The target is dynactin subunit 6 from Symbiodiniaceae, possibly a single domain of it.

Target sequence: MLLKVGSTPSLCDIHKDAVVCQEAKVQGAHSIKVGEGTVIHPACILHAKAGPIVIGRFNVLEEQVEVVNSSDQPLVIGDHNVLEVGARVLGGGGPRLGDANLLEIRATLDEGCSVGSGCTLGACTSLKEGEALGDEMVVIGPGVRHGEPGAKDAHVQAVLKYIEVLKETLPRCHHLRKSNAKS

Starting nanobody, numbered sequentially along the chain like the target: QVQLVESVGGLVQPGDSLRLSCAASGPNFRFYIIAWFRQVPGKEREFVSHILKPGLIKYADSVEGRFTISRDSAKRTVYLQMNTLAPEDTAAYYCAAMFVNLDMSTDPEDYSSWGQGTLVTVSS

Here is the predicted structure of the unmutated complex.
Amino acid sequence: MLLKVGSTPSLCDIHKDAVVCQEAKVQGAHSIKVGEGTVIHPACILHAKAGPIVIGRFNVLEEQVEVVNSSDQPLVIGDHNVLEVGARVLGGGGPRLGDANLLEIRATLDEGCSVGSGCTLGACTSLKEGEALGDEMVVIGPGVRHGEPGAKDAHVQAVLKYIEVLKETLPRCHHLRKSNAKS
Amino acid sequence: QVQLVESVGGLVQPGDSLRLSCAASGPNFRFYIIAWFRQVPGKEREFVSHILKPGLIKYADSVEGRFTISRDSAKRTVYLQMNTLAPEDTAAYYCAAMFVNLDMSTDPEDYSSWGQGTLVTVSS
């Protein structure tokens, strides 16, 4: 008899007001928390491989976003972040993303890198090895890097409006995971 | 603030097709609804189409089925494919941007950023 098809780990704690599409993959032997109002699209991968993943409130993870914790420390993503299609947060734990960041399509936060708050990583952009990017910075490929004062507040307002639209539309097109009150 | 630049329009015959593009620069492109409007001299700007993401698209009744809007986030570009063009489609076409809003407004006064416009002429 073949093994049963995978199920949600009992250590996964999805807030009742989060919107998590059923086709998102939640994997690993360590806890995963998903905070209030966070929206996770189909085909996302949350892999608590060696340690826990903590995703805060009012984030948007678009299709094929991948978050993998390969260390024993919690991988932490704050609040109001938008990770566009195929963006990735890979490697170890610790505070990897603060608040109100935008990781554009296929932007990648590799092991050893972190981002403060109110930043934008442009499409297909990666940081330098080991870089801790500060706040309200725009990084687009190797050639564009500058500050953007006020970006954090603007991102918060924008993501909240974006979530309002997503909450209306995703249930019409996709099945949702039930909230898991265990923790 | 998002800045918008339209492609060159053109002169075509009835029944022809034409594709317009709108290139965006600036931060926060993800959060903008991008729209096309058109204007015939002496008339108000008319909504044509807008897009936030695939599946969140609206068309004016007059163009639905003939025009297709699409968005390429990696290129930060929105396209308007205009098929089966008719003389009544002759206008200046404008690309516009508005912060995302649940209303998904089609009112030009709700759009904060505008391109320069490009002329499309369909001979009669």
């Amino acid at each position: 008899m073949l093994l049963k098809v995978g199920s949600t780990p009992s250590l996964c704690d999805i807030h009742k007001d989060a919107v998590v599409c059923q086709e998102a993959k939640v994997q690993g032997a360590h806890s995963i928390k998903v905070g209030e109002g966070t929206v996770i699209h189909p085909a996302c991968i949350l892999h608590a491989k060696a340690g826990p993943i903590v995703i805060g409130r009012f984030n948007v993870l678009e299709e094929q976003v991948e978050v993998v914790n390969s260390s024993d420390q919690p991988l932490v993503i704050g609040d109001h972040n938008v990770l566009e299609v195929g963006a990735r947060v890979l490697g170890g734990g610790g505070p990897r993303l603060g608040d109100a960041n935008l990781l554009e399509i296929r932007a990648t936060l590799d092991e050893g890198c972190s981002v403060g708050s109110g930043c934008t990583l442009g499409a297909c952009t990666s940081l330098k090895e080991g870089e801790a990017l500060g706040d309200e910075m725009v990084v687009i490929g190797p050639g564009v890097r500058h500050g953007e004062p006020g970006a954090k507040d603007a991102h918060v307002q924008a993501v909240l409006k974006y979530i309002e639209v997503l909450k209306e539309t995703l249930p019409r097109c996709h099945h949702l995971r039930k909230s898991n009150a265990k923790s | 603030q998002v800045q918008l630049v339209e492609s060159v329009g053109g002169l075509v015959q009835p029944g022809d097709s034409l594709r317009l593009s709108c290139a965006a620069s600036g931060p926060n492109f993800r959060f903008y609804i991008i729209a096309w409007f058109r204007q015939v001299p002496g008339k108000e700007r008319e909504f044509v189409s807008h897009i936030l993401k695939p599946g969140l698209i609206k068309y004016a009744d007059s163009v639905e089925g003939r025009f297709t809007i699409s968005r390429d986030s990696a290129k930060r570009t929105v396209y308007l494919q205009m098929n089966t063009l008719a003389p009544e489609d002759t206008a200046a076409y404008y690309c516009a941007a508005m912060f995302v809003n649940l209303d998904m407004s089609t009112d030009p006064e709700d759009y904060s950023s505008w391109g320069q416009g490009t002329l499309v002429t369909v001979s009669s």

Nothing here is measured experimentally: the structures and the effects on binding are all computational predictions.

With P27K, the first mutant is predicted to bind the target more tightly than the starting design. The proline, in the binder's CDR1, only grazes the target's E148, a loop residue. Lysine packs against that glutamate and forms a salt bridge with it. A long, flexible side chain with a positive tip suits an acidic neighbor that proline can do little with, and the new pairing is the likely source of the gain. P27K is kept, and this mutant becomes the baseline, the design on which further replacements are made and against which they are judged.

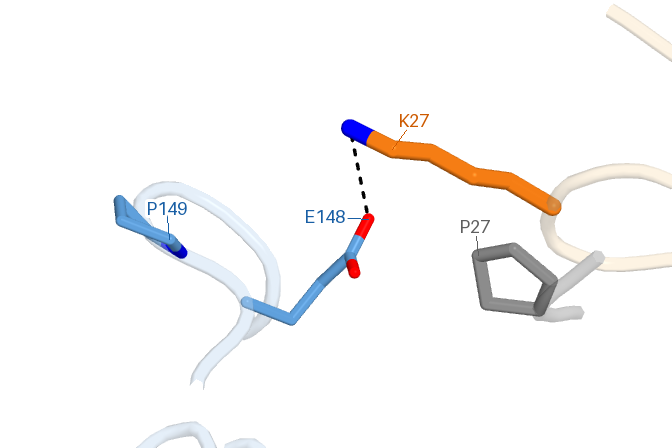
P27K beside the target's E148 and P149, with the old side chain in gray, the new one in orange and target residues in blue. The close-ups each come from a single predicted structure, whose polar contacts are dashed; the text counts only contacts that most of the models share.

The predicted effect of S112D on binding, judged against the baseline, is about neutral. Position 112 is in the binder's CDR3, but neither serine nor aspartate makes a lasting contact with the target there. The added negative charge apparently has nothing to attract or repel across the interface. The baseline keeps its serine.

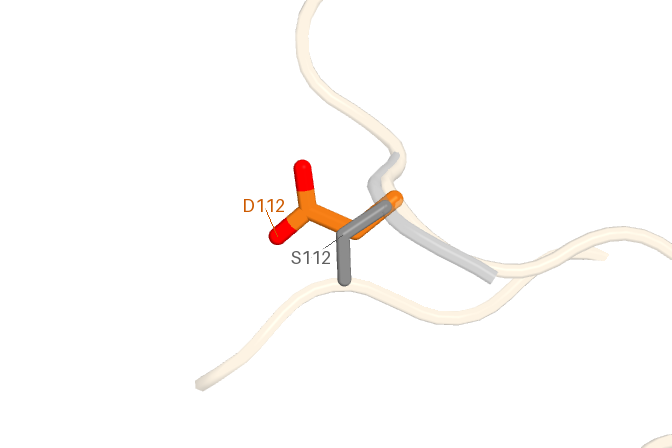
S112D, with no target residue near enough to be drawn.

K53R may make the binder more potent than the baseline at binding the target. In CDR2, the lysine hydrogen-bonds to the target's H41 and forms a salt bridge with E63. Arginine keeps the E63 bridge, adds one to E62, and packs against H41 in place of the hydrogen bond. It also packs against and hydrogen-bonds to Y162, on the target's helix. The charge is unchanged, so the advantage probably lies in the broad, flat guanidinium group, which can serve the acidic loop and the helix at once. K53R joins P27K in the baseline.

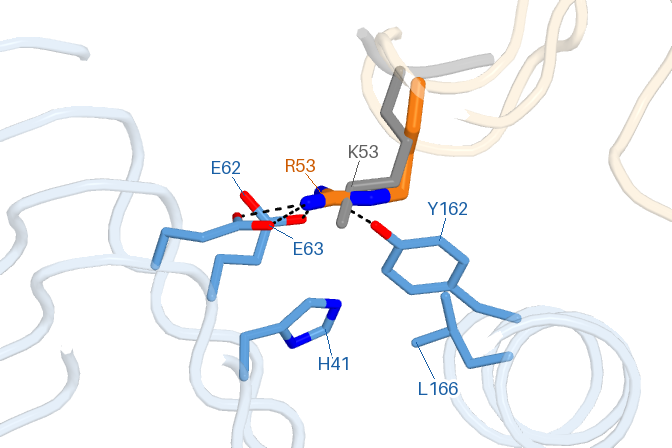
K53R among the target's H41, E62, E63, Y162 and L166.

If F31I is made, binding to the target is likely to be much poorer. The binder's F31, in CDR1, lies against the target's V82, A158 and Y162, a hydrophobic patch where a loop meets the helix. With isoleucine the complex has no reliable predicted arrangement, so there are no new contacts to read. Isoleucine is hydrophobic too, but it is shorter and branches near the backbone, and it plausibly cannot cover the patch as a flat ring does. F31 stays.

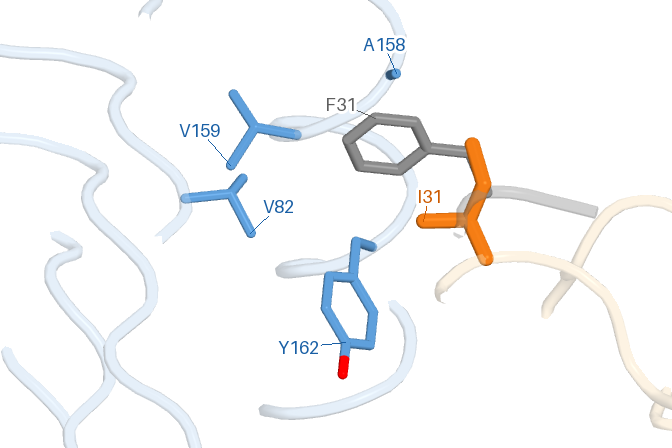
F31I with the target's V82, A158, V159 and Y162.

The double mutant R53K+V100Y is predicted to bind far more loosely than the baseline, and its position on the target becomes uncertain. One replacement gives up arginine's links to the target's E62 and Y162. The other puts a large ring where the binder's V100, in CDR3, fits against K161, Y162 and V165 of the helix. We have already seen lysine at 53 dock well in an otherwise identical design, so V100Y is the likelier cause of so large a loss, perhaps because tyrosine needs more room than the helix leaves. Neither is kept.

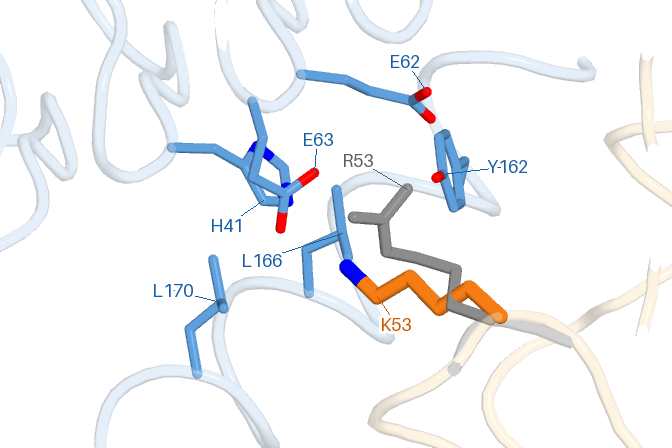
R53K, with the mutant laid onto the earlier design's pose, near the target's H41, E62, E63, Y162, L166 and L170.

For L56F+F99I, the computed effect on binding is a large reduction from the baseline. The binder's L56, in CDR2, rests on the target's T169, while its F99, in CDR3, rests on A158 and K161 further back along the same helix. The mutant has no dependable docking geometry. The first side chain may now be too bulky or the second too short, but with both changed together we cannot assign the loss. Both are discarded.

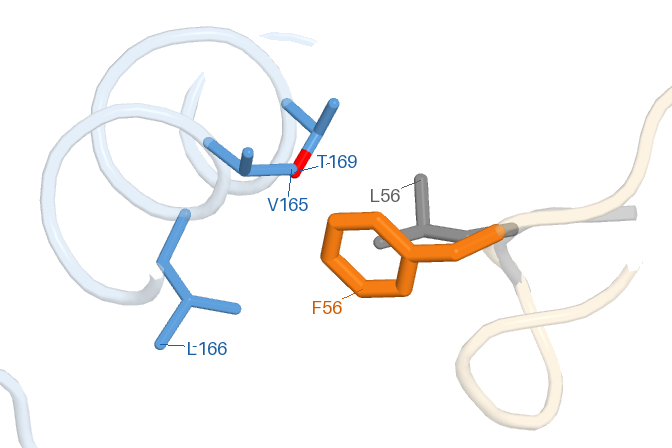
L56F next to the target's V165, L166 and T169.

F31L may leave the binder much less potent than the baseline. Leucine branches further from the backbone than isoleucine and is often a reasonable stand-in for phenylalanine, yet once again the binder cannot be placed with any certainty. That makes isoleucine's particular branching an insufficient explanation. The target's V82, A158 and Y162 seem to need the reach or flatness of the ring, which the baseline retains.

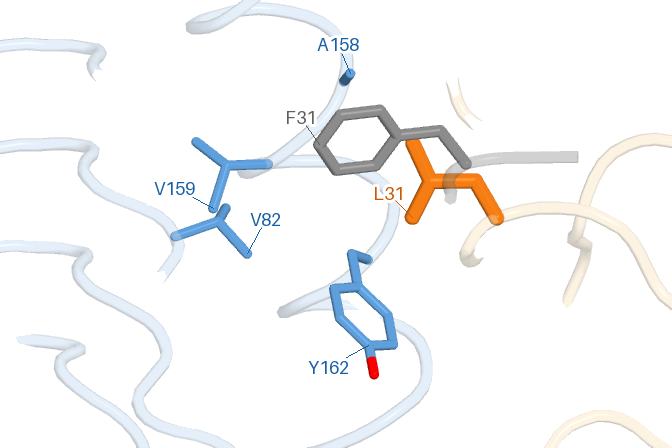
F31L against the target's V82, A158, V159 and Y162.

If F99W is made, binding is likely to be far poorer than the baseline's. The binder's phenylalanine packs against the target's small A158 and against K161, whose long hydrocarbon stem can support a ring. Tryptophan keeps the aromatic character, but the modelled complex loses its defined arrangement. Since this is a lone replacement, it shows that position 99 is sensitive in its own right, presumably because the larger indole does not fit the same space. F99 remains.

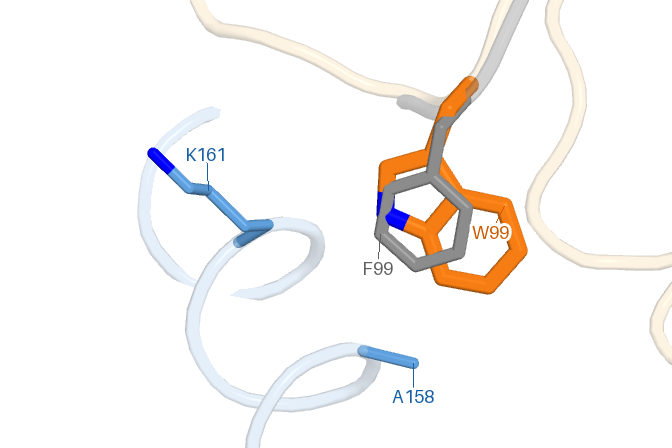
F99W alongside the target's A158 and K161.

With F99L+N101Y, the binder is predicted to hold the target much more loosely than the baseline does. Both replacements are in CDR3. Leucine removes the ring that lies on the target's A158 and K161, and tyrosine adds bulk where asparagine just brushes V165. No convincing placement emerges for the mutant. Lost packing at 99, crowding at 101 or a changed loop shape could each account for that, and the pair is dropped.

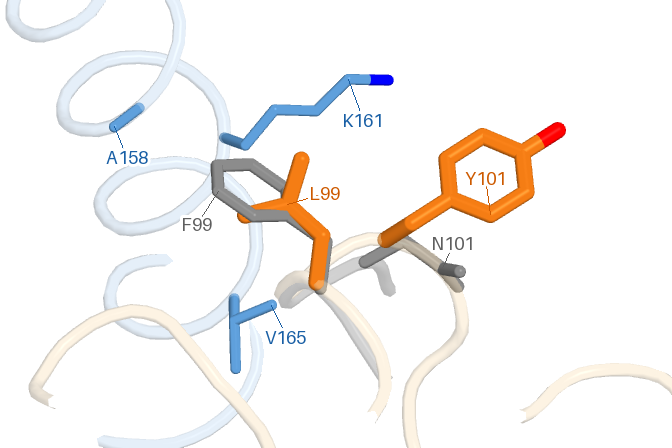
F99L+N101Y, laid onto the earlier design's pose, with the target's A158, K161 and V165.

The expected effect of F31S on binding, against the baseline, is a large reduction. Serine is small and polar, and offers almost none of the nonpolar surface that phenylalanine presents to the target's V82, A158 and Y162. The binder again fails to settle in a well-defined position, which fits the idea that covering this patch helps anchor the whole interface. The baseline is unchanged.

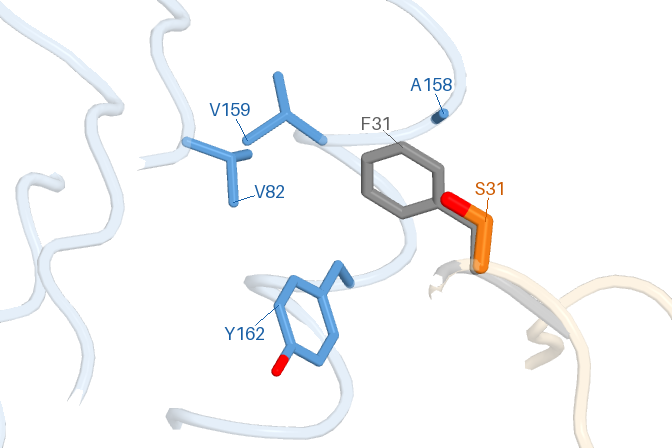
F31S, laid onto the earlier design's pose, facing the target's V82, A158, V159 and Y162.

F99M+N101T may make the binder less potent than the baseline, a clear loss though not a drastic one. Here the modelled complex holds together, so we can see what changes. Methionine at 99 loses the packing on the target's A158 and only skims K161. Threonine at 101 brushes V165 much as asparagine does. Elsewhere the binder's F31 picks up a contact with the target's V159, evidently not enough to compensate. The thinner packing at 99 is the natural suspect, although neither replacement is tested alone. Neither goes forward.

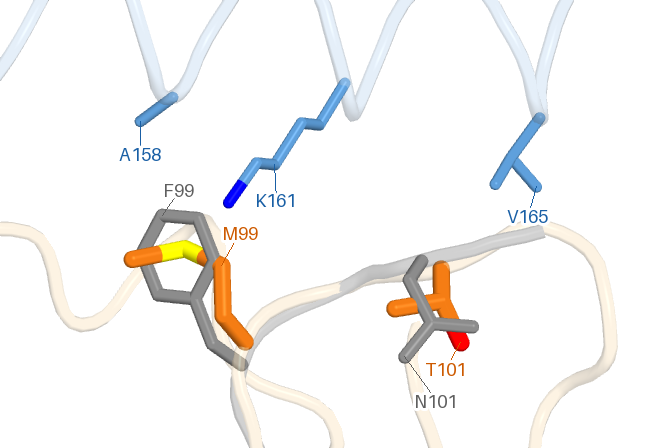
F99M+N101T beside the target's A158, K161 and V165.

If F31W+R53L is made, binding is likely to be much poorer than with the baseline. Tryptophan enlarges the ring that sits on the target's V82, A158 and Y162. Leucine at 53 can make neither the salt bridges to E62 and E63 nor the hydrogen bond to Y162. The docking is too uncertain to interpret, and this mutant by itself cannot tell us which change matters more. It is set aside.

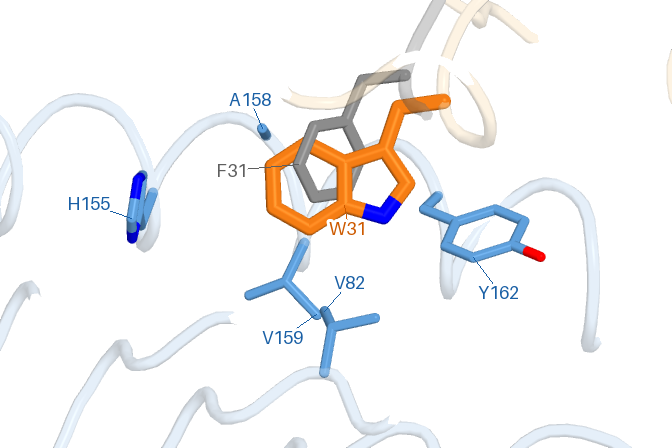
F31W in the double mutant, with the target's V82, H155, A158, V159 and Y162.

On its own, F31W is predicted to bind the target far more loosely than the baseline. Even with the binder's R53 intact there is no trustworthy placement, so tryptophan is enough to produce a loss like the previous one, and the cost of R53L remains unknown. Aliphatic, small polar and larger aromatic side chains have now all fared badly at 31. I read that as a close match between phenylalanine's size and shape and the patch around the target's V82, A158 and Y162. F31 is retained.

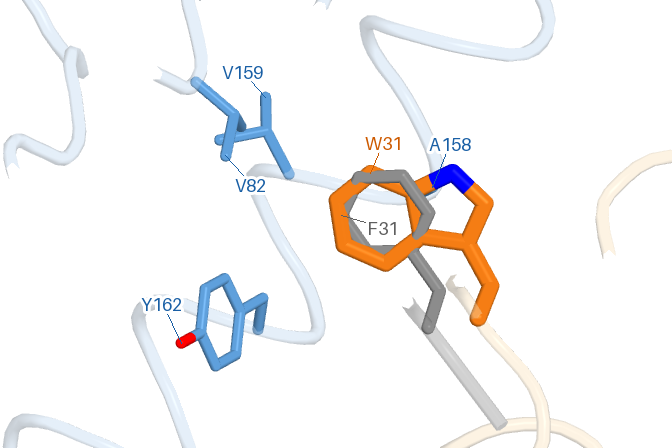
F31W alone, near the target's V82, A158, V159 and Y162.

For L52W, the predicted effect on binding is a large reduction relative to the baseline. The binder's L52, in CDR2, packs against the target's Y162, which also touches the binder's F31, R53 and V100. With tryptophan, the prediction no longer settles on a binding mode. The surroundings of that tyrosine are already well occupied, and an indole probably cannot enter without displacing its neighbors. Leucine stays.

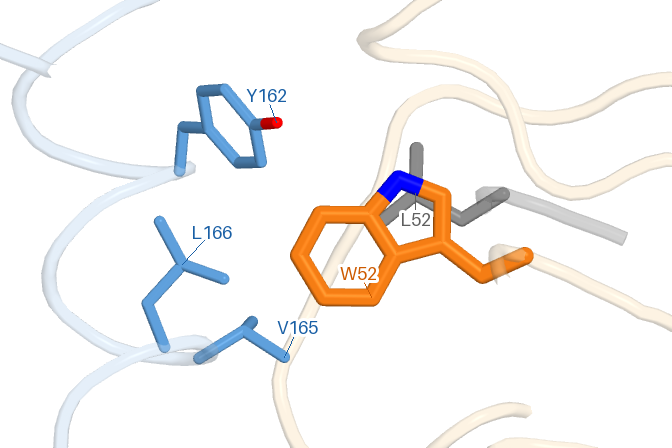
L52W by the target's Y162, V165 and L166.

N28L+S112D may make the binder much more potent than the baseline at binding the target. In CDR1, asparagine 28 just touches the target's H155, whereas leucine reaches A154, H155 and A158 on the helix, though only lightly. Aspartate 112 still has no persistent contact with the target. Because S112D alone is about neutral on an earlier baseline, N28L is the more likely contributor, and a nonpolar side chain should suit those alanines better than an amide. Still, N28L is never tested alone, and such light contacts do not fully explain so large a gain. Both replacements enter the baseline.

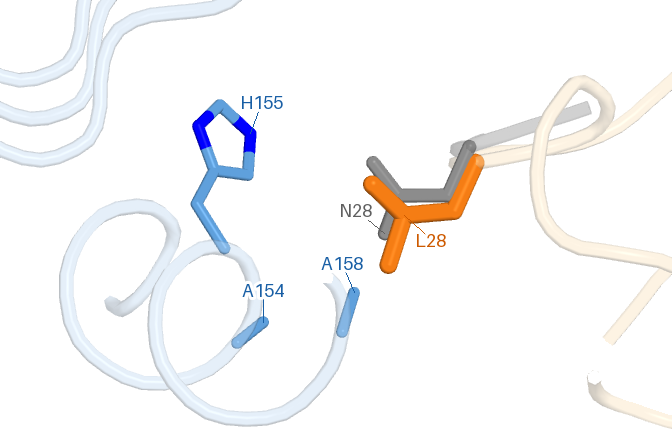
N28L with the target's A154, H155 and A158.

If R53Y is made, binding is likely to be far poorer than with this new baseline. The binder's arginine forms salt bridges with the target's E62 and E63 and a hydrogen bond with Y162. Tyrosine loses all of these and packs against L166 instead. That hydrophobic contact seems a poor exchange for pairing with the acidic loop. Together with arginine's edge over lysine, this suggests that the site rewards both positive charge and the guanidinium group's spread of hydrogen-bond donors. R53 is kept.

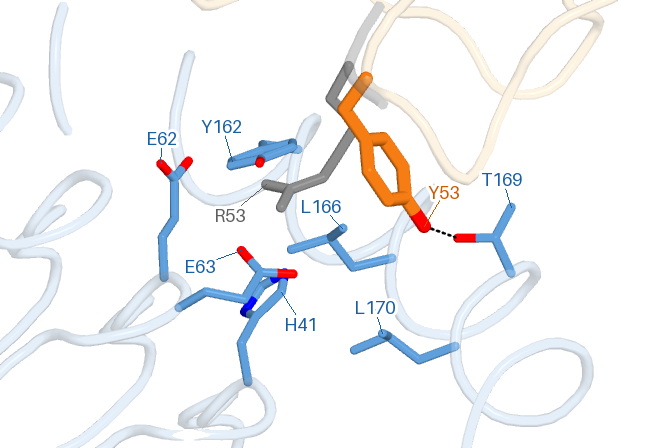
R53Y among the target's H41, E62, E63, Y162, L166, T169 and L170.

The best design overall is therefore P27K+N28L+K53R+S112D. It is predicted to bind far better than the starting nanobody, and its interface is modelled with confidence.

Final sequence: QVQLVESVGGLVQPGDSLRLSCAASGKLFRFYIIAWFRQVPGKEREFVSHILRPGLIKYADSVEGRFTISRDSAKRTVYLQMNTLAPEDTAAYYCAAMFVNLDMSTDPEDYDSWGQGTLVTVSS

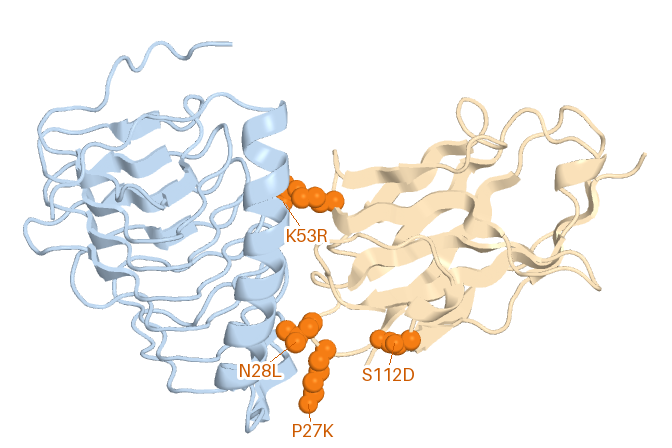
The final complex, with the target in pale blue, the binder in pale orange and the side chains that differ from the start as orange spheres.

What the predictions favor on this target is closely fitted hydrophobic packing along the helix from A154 to T169, centered on Y162, with positive charges facing the acidic loops beside it. On the binder, that means phenylalanine at 31 and 99, and moderate aliphatic side chains at L52, L56, V100 and L102, the last lying on the target's V165 and E168. Leucine at 28 appears to extend the packing. The charged contacts pair the binder's K27 with E148, R53 with E62 and E63, R30 with E62 and E84, and framework R76 with E104, although R30, R76 and L102 are never varied. Position 112 appears to tolerate either serine or aspartate.

The predictions argue against exchanging either phenylalanine, against giving up the positive charge at 53, and against adding bulky rings at 52 or, probably, 100. They favor leaving that fitted core alone, using arginine where acidic partners cluster, and improving lightly engaged positions at the rim with side chains that complement the target surface opposite.